Student: How does a nanobody grip a site on Bartonella quinol monooxygenase YgiN where greasy side chains lie among acids and lysines?

Tutor: It has to cover nonpolar surface without stranding charges away from water. The structures and outcomes we discuss are computed predictions, unverified by measurement.

Student: The target sequence is: MIKVIAHFYIKPEFVEKTESLFKELVEKSRKEKGCISYELFEVQGDTGHMVFIETWKDKNALDAHSKTEHFVRIIDELTTMSYKEALVTVMTQKL

The starting nanobody is: QWQLVESGGGLVQAGGSLRLSCTASGFTASKYILGWYRQTAGNEREWVAFINRKGETNYADSVKGRFTISRDNAKNTVYLQMNSLKPEDTAVYYCAALNYAYGYKSWGQGTPVTVSS

Here is the predicted structure of the unmutated complex.
Amino acid sequence: MIKVIAHFYIKPEFVEKTESLFKELVEKSRKEKGCISYELFEVQGDTGHMVFIETWKDKNALDAHSKTEHFVRIIDELTTMSYKEALVTVMTQKL
Amino acid sequence: QWQLVESGGGLVQAGGSLRLSCTASGFTASKYILGWYRQTAGNEREWVAFINRKGETNYADSVKGRFTISRDNAKNTVYLQMNSLKPEDTAVYYCAALNYAYGYKSWGQGTPVTVSS
């Protein structure tokens, strides 16, 4: 099982504009084969600091996710509306 | 084999301009978000600019209005036009190709830029 934690840092002026992009990414990713969970959180007290918490069956499922139209398009757009580089941690379940 | 090669750095007086280039080999740069970073001695690399696959751009506040990132997909190359240079822009400049699905960046070796007062 693969766990992913991904931090995005959205410019305050774009937080409202990005809401629909985040919603679409979550909804479509949840329908992908091998997606066990896909959730989005905003860090309390840190406007625009968005965190994805994802669980994938295996590396093949995560690889397929990275190639989907919704992933490629939406990540591309989010990058142009961020005030710093996203931080992504990919983890293998140990216990 | 993936390779990124930066060029165009050098010594320039404050208020001057430089154009940096970065050529990709072993992969198709048009499939990636491309970026420029810079690093001064003893500090972490800082983001300077991104250009997405549609050609849309994003800049760090410290360079906005002075620097322009662009890409030439036919030449597999990304550029950074640096105008109105300040001594604070002195750094080693790196280009990168980004894949956020796996949290990795592919880097070049860097090109040094020195802005004298």

Numbering runs sequentially along each chain, without an antibody scheme. Briefly, how does mutating the binder with Y100I/A101L/G103F change binding?

Tutor: It erodes predicted binding. In the binder's CDR3 loop, Tyr100 originally lies against target Ile75 and Ala86, Ala101 meets target Ser66 and Phe71, and Gly103 grazes target Val88. The variant cannot be placed reliably, and no single mutation can be blamed. The parent sequence, our best so far, changes only when a round improves on it.

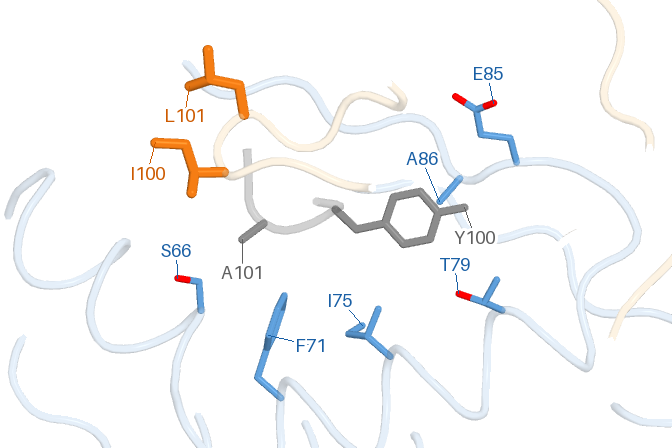
Y100I/A101L overlaid on the earlier pose near target Phe71 and Ile75, with old side chains gray, new ones orange and target residues blue. Throughout, dashed lines are the polar contacts of just the one model drawn; the description keeps to bonds found in a majority of the models.

Student: True or false: with A101R, the binder no longer binds as well as the parent sequence.

Tutor: True, it is predicted to bind less well, with no dependable pose. Long, charged arginine probably fits poorly where alanine nestles against target Ser66 and Phe71.

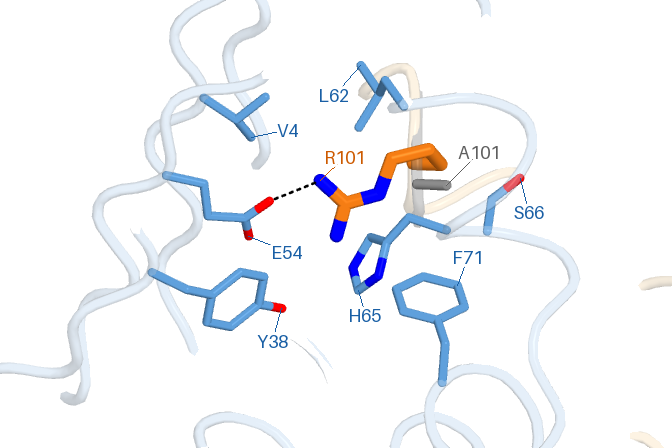
A101R near target Leu62, Ser66 and Phe71.

Student: R53Y would impair recognition of the target. True?

Tutor: True, predicted recognition suffers greatly. The binder's Arg53, in CDR2, forms a salt bridge with target Asp76 and hydrogen-bonds to the backbone of target Val72. Tyrosine leaves the docking uncertain, perhaps because its bulky ring is awkward there.

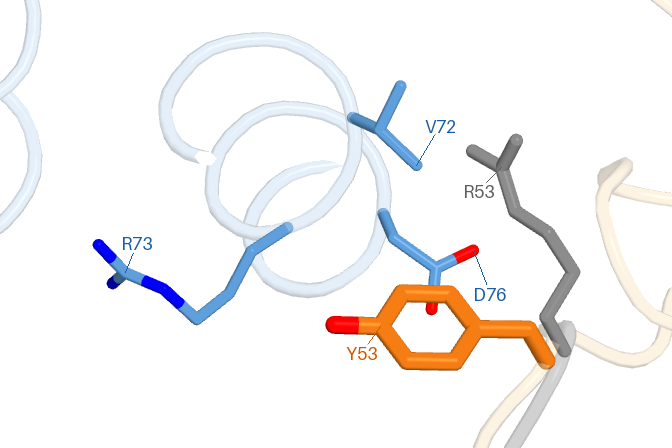
R53Y beside target Val72, Arg73 and Asp76.

Student: Does R53H/Y102F/Y104R give the target a stronger partner?

Tutor: Yes, a stronger predicted partner, which becomes the parent sequence. Binder His53 replaces the salt bridge to target Asp76 with a hydrogen bond. Binder Phe102 gives up tyrosine's hydrogen bonds to target Asp63 but rests against Lys59, Leu62 and Asp63. Binder position 104 makes no lasting contact either way, while binder Ile33 and Phe50 lose some packing. The credit cannot be divided.

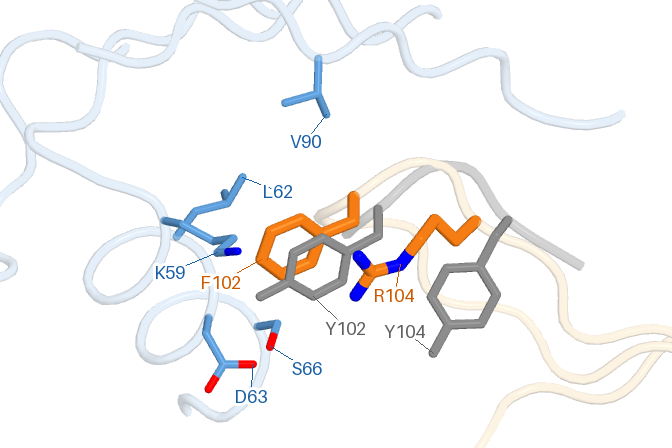
Y102F/Y104R with target Lys59, Leu62 and Asp63.

Student: How does Y100I alone change binding?

Tutor: It boosts predicted binding greatly and is carried forward. Tyrosine touches target Ile75, Thr79 and Ala86, whereas isoleucine keeps only Ile75. A compact, branched hydrocarbon may fit that nonpolar neighbor better, though the contacts alone don't explain the gain.

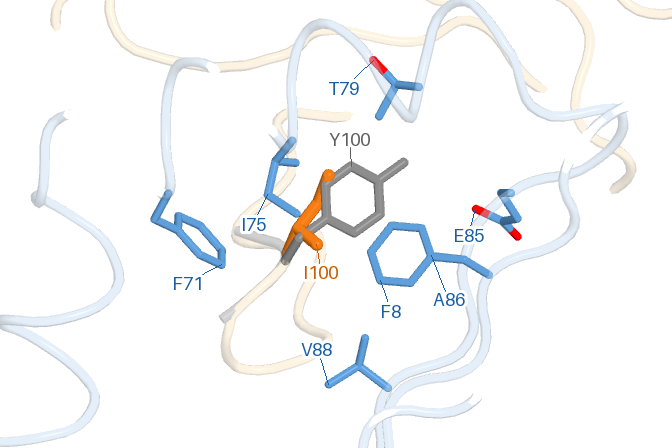
Y100I near target Ile75, Thr79 and Ala86.

Student: True or false: with N99R, the binder falls short of the parent sequence.

Tutor: True, modelled binding is far weaker. Binder Asn99 has no persistent target contact, yet arginine leaves no reliable pose. Lost contacts cannot explain this; the loop's shape may be disturbed.

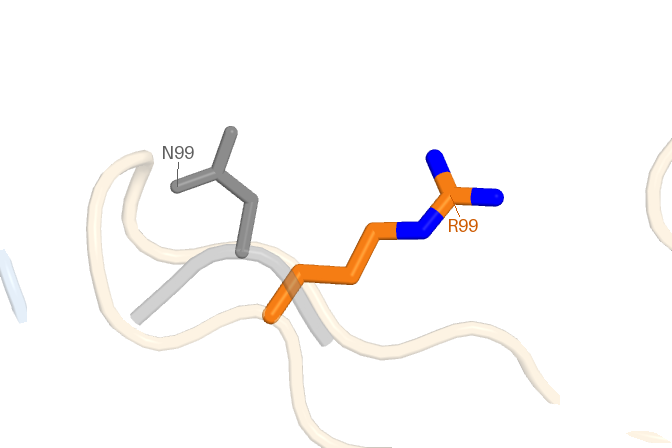
N99R, with no target residue close enough to draw.

Student: F50S/K105Y would impair recognition. True?

Tutor: True, and severely in the prediction. Both binder residues engage target Glu85, Phe50 by packing and Lys105 through a salt bridge. Removing ring and charge together plausibly explains why no convincing complex emerges.

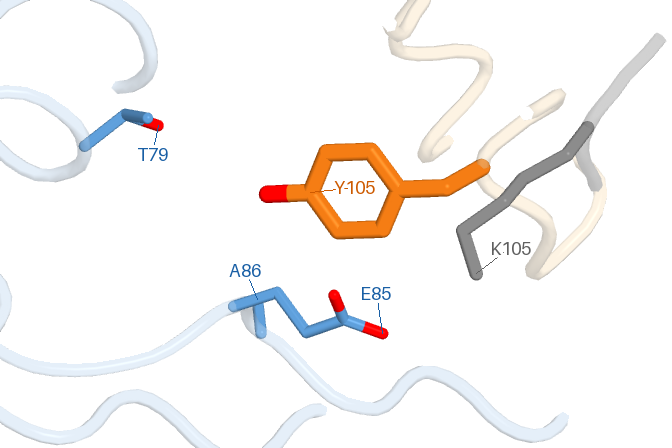
K105Y near target Glu85 and Ala86.

Student: Would F50R/N52F/F102L make a stronger partner?

Tutor: No, a much weaker one is expected. Binder Arg50 gains a salt bridge to target Glu85, but binder Phe52 trades a hydrogen bond to target Asp76's backbone for wider packing, and Leu102 touches only target Leu62. Binder Asn58 also loses its hold on target Lys11, Thr79 and Thr80. The new contacts apparently don't repay the losses.

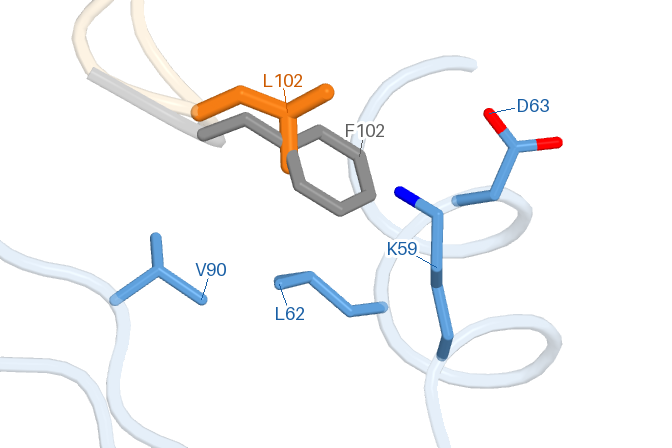
F102L beside target Lys59, Leu62 and Asp63.

Student: What does F102W/G103E do to binding?

Tutor: It sharply erodes predicted binding, leaving the pose unresolved. Binder Phe102 sits against target Leu62 and Asp63, and Gly103 skims target Val88. A larger ring could crowd the helix, or the new acid could be stranded beside nonpolar valine.

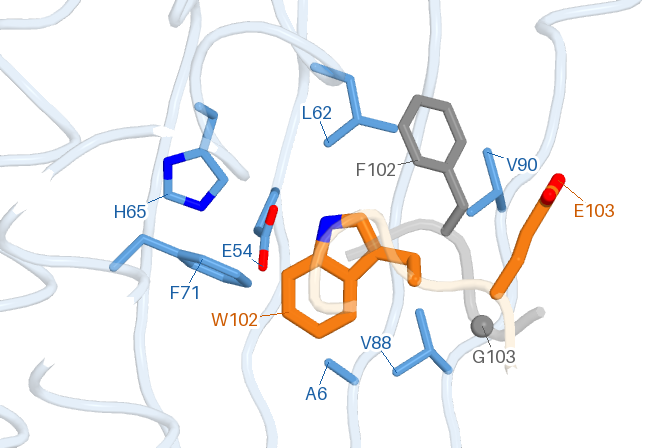
F102W/G103E near target Leu62, Val88 and Val90.

Student: True or false: A29V/L34M binds less well than the parent sequence.

Tutor: False; it is predicted to bind better, and both mutations are kept. Neither CDR1 position steadily touches the target before or after, so any effect is presumably indirect, perhaps through the binder's internal packing.

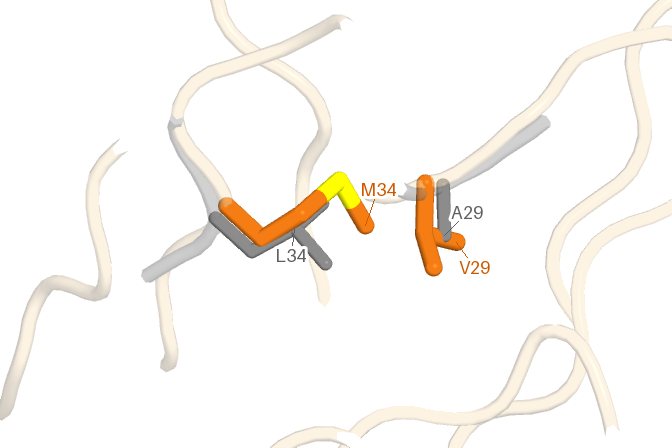
A29V/L34M, with no target residue within drawing range.

Student: F102H would impair recognition. True?

Tutor: True, computed recognition declines. Histidine keeps target Leu62 and hydrogen-bonds to Asp63, but loses phenylalanine's packing against Lys59 and Asp63. This helix seems to reward nonpolar coverage over an added hydrogen bond; even charged side chains offer carbon to lean on.

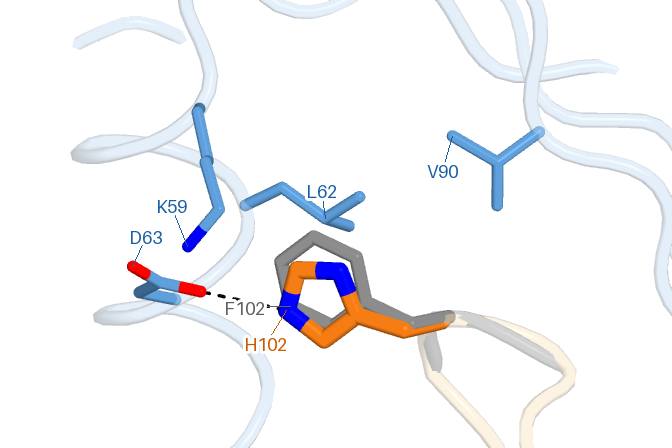
F102H beside target Lys59, Leu62 and Asp63.

Student: Does H53R/N99Q/F102L offer the target a stronger partner?

Tutor: No, a weaker one in the model. Binder Arg53 restores the salt bridge to target Asp76, Gln99 still makes no steady contact, and Leu102 retains only target Leu62. Binder Glu56 gains contact with target Thr80, while binder Ile100 loses target Ile75. Reduced CDR3 packing may outweigh the gains.

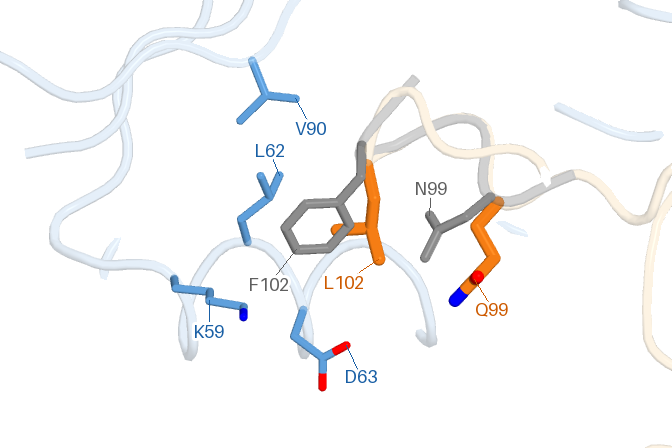
N99Q/F102L with target Lys59, Leu62 and Asp63.

Student: Explain briefly how I33V/I100L/G103D changes binding.

Tutor: Predicted binding drops steeply, with no trustworthy placement. Binder Ile33 only brushes the target, Ile100 meets target Ile75, and Gly103 lies near target Val88. Altered branching or an acid beside valine might be responsible.

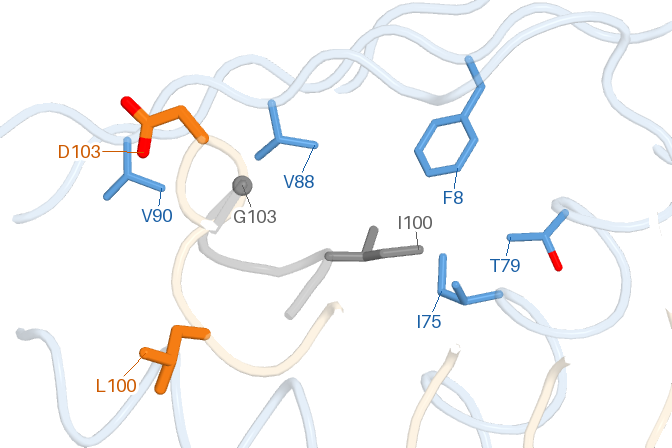
I100L/G103D overlaid on the earlier pose near target Ile75 and Val88.

Student: True or false: with I100Y/A101S, binding no longer matches the parent sequence.

Tutor: True, it is expected to be far weaker, and the pose is uncertain. This undoes the favorable isoleucine at target Ile75 and adds a hydroxyl near target Phe71. The reversal probably contributes; serine's share is unknown.

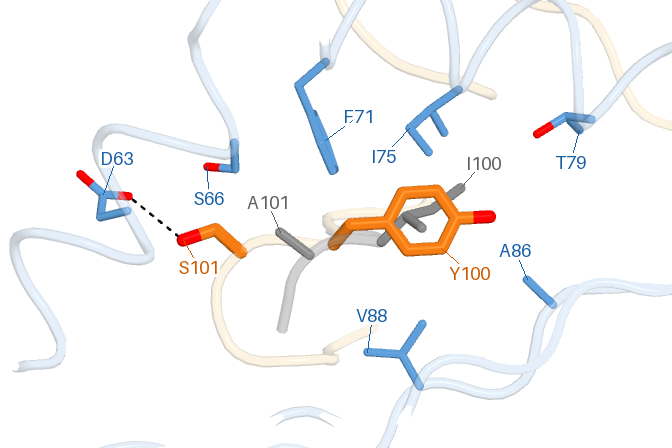
I100Y/A101S near target Ser66, Phe71 and Ile75.

Student: F50S/N58S/K105E would impair recognition. True?

Tutor: True, modelled recognition is badly impaired, without a settled pose. Binder Asn58 normally hydrogen-bonds to the backbone of target Thr79 and Ser82, which shorter serine may not reach. Target Glu85 also loses its neighboring ring and would face a like charge.

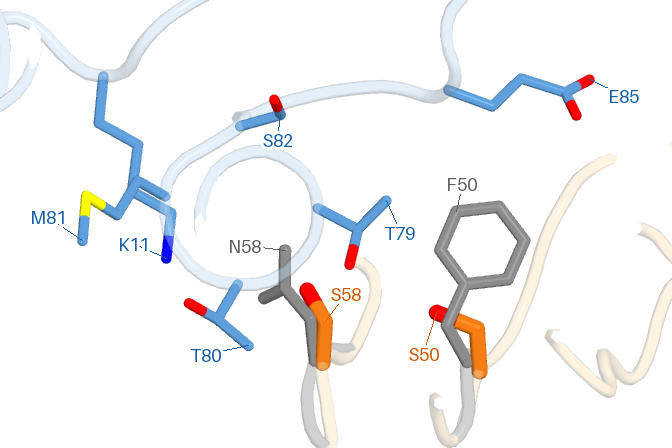
F50S/N58S overlaid on the earlier pose near target Thr79, Ser82 and Glu85.

Student: Is the N58G variant a stronger partner?

Tutor: No, it is predicted to be weaker. Glycine forfeits those hydrogen bonds and the contact with target Thr80. Binder Trp47 and Phe50 also slip off target Lys84 and Glu85. Despite new contacts elsewhere, this suggests asparagine anchors that edge.

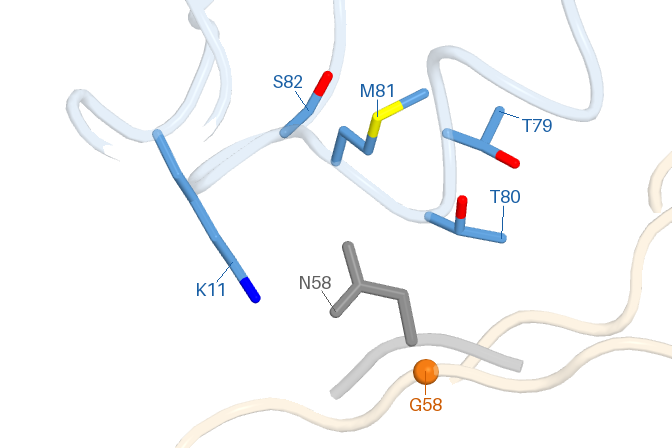
N58G beside target Thr79, Thr80 and Ser82.

Student: How does N58S/I100L/A101R affect binding?

Tutor: It erodes computed binding heavily, and no clear arrangement emerges. It shortens that asparagine, reshapes the side chain facing target Ile75, and repeats the arginine near target Phe71 that is unfavorable alone. Each could contribute.

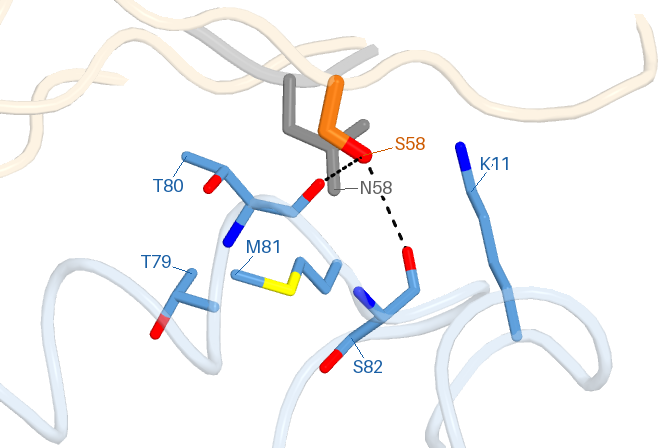
N58S near target Thr79, Thr80 and Ser82.

Student: True or false: F50P/E56R/N58S binds less well than the parent sequence.

Tutor: True, as predicted by the model. Binder Pro50 touches target Thr79 instead of Glu85, which binder Trp47 now meets. Binder position 56, previously just grazing target Thr80, gains a salt bridge to target Glu77. Binder Ser58 keeps target Thr80 but lacks the backbone hydrogen bonds, possibly offsetting that gain.

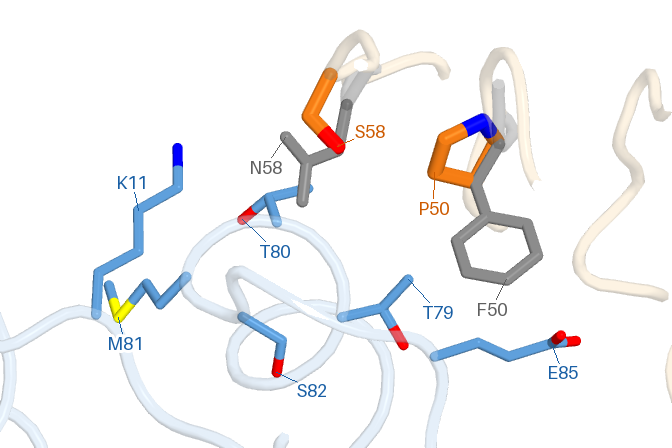
F50P/N58S near target Thr79, Thr80 and Glu85.

Student: Which design is best overall?

Tutor: The one carrying A29V/L34M/R53H/Y100I/Y102F/Y104R, which has a confidently modelled interface and is predicted to bind far better than the start.

Its sequence is: QWQLVESGGGLVQAGGSLRLSCTASGFTVSKYIMGWYRQTAGNEREWVAFINHKGETNYADSVKGRFTISRDNAKNTVYLQMNSLKPEDTAVYYCAALNIAFGRKSWGQGTPVTVSS

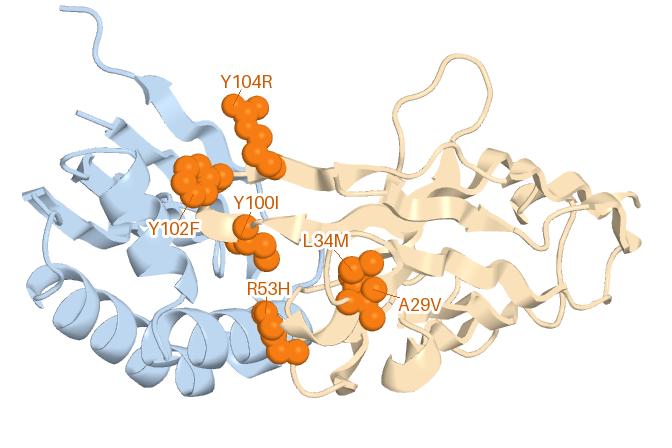
The whole final complex, with the target pale blue, the binder pale orange and the mutated side chains as orange spheres.

Student: So what does this target want from a binder?

Tutor: The predictions favor a closely fitted, nonpolar CDR3: Ile100 against target Ile75, small Ala101 against target Ser66 and Phe71, and Phe102 across target Lys59, Leu62 and Asp63. In CDR2 they favor hydrogen bonders, with Asn52 and His53 at target Asp76, and Asn58 at the backbone of target Thr79 and Ser82. Target Glu85 is held by the binder's Tyr37, Phe50 and positive Lys105, and target Lys84 by the binder's Trp47.

In the binder, they disfavor arginine at 99 or 101, tyrosine at 53 or 100, histidine at 102 and glycine at 58. Replacing its Gly103, Phe50 or Lys105 also looks risky, though that evidence comes only from combined mutations. An extra salt bridge does not rescue the designs here that give up packing or backbone hydrogen bonds.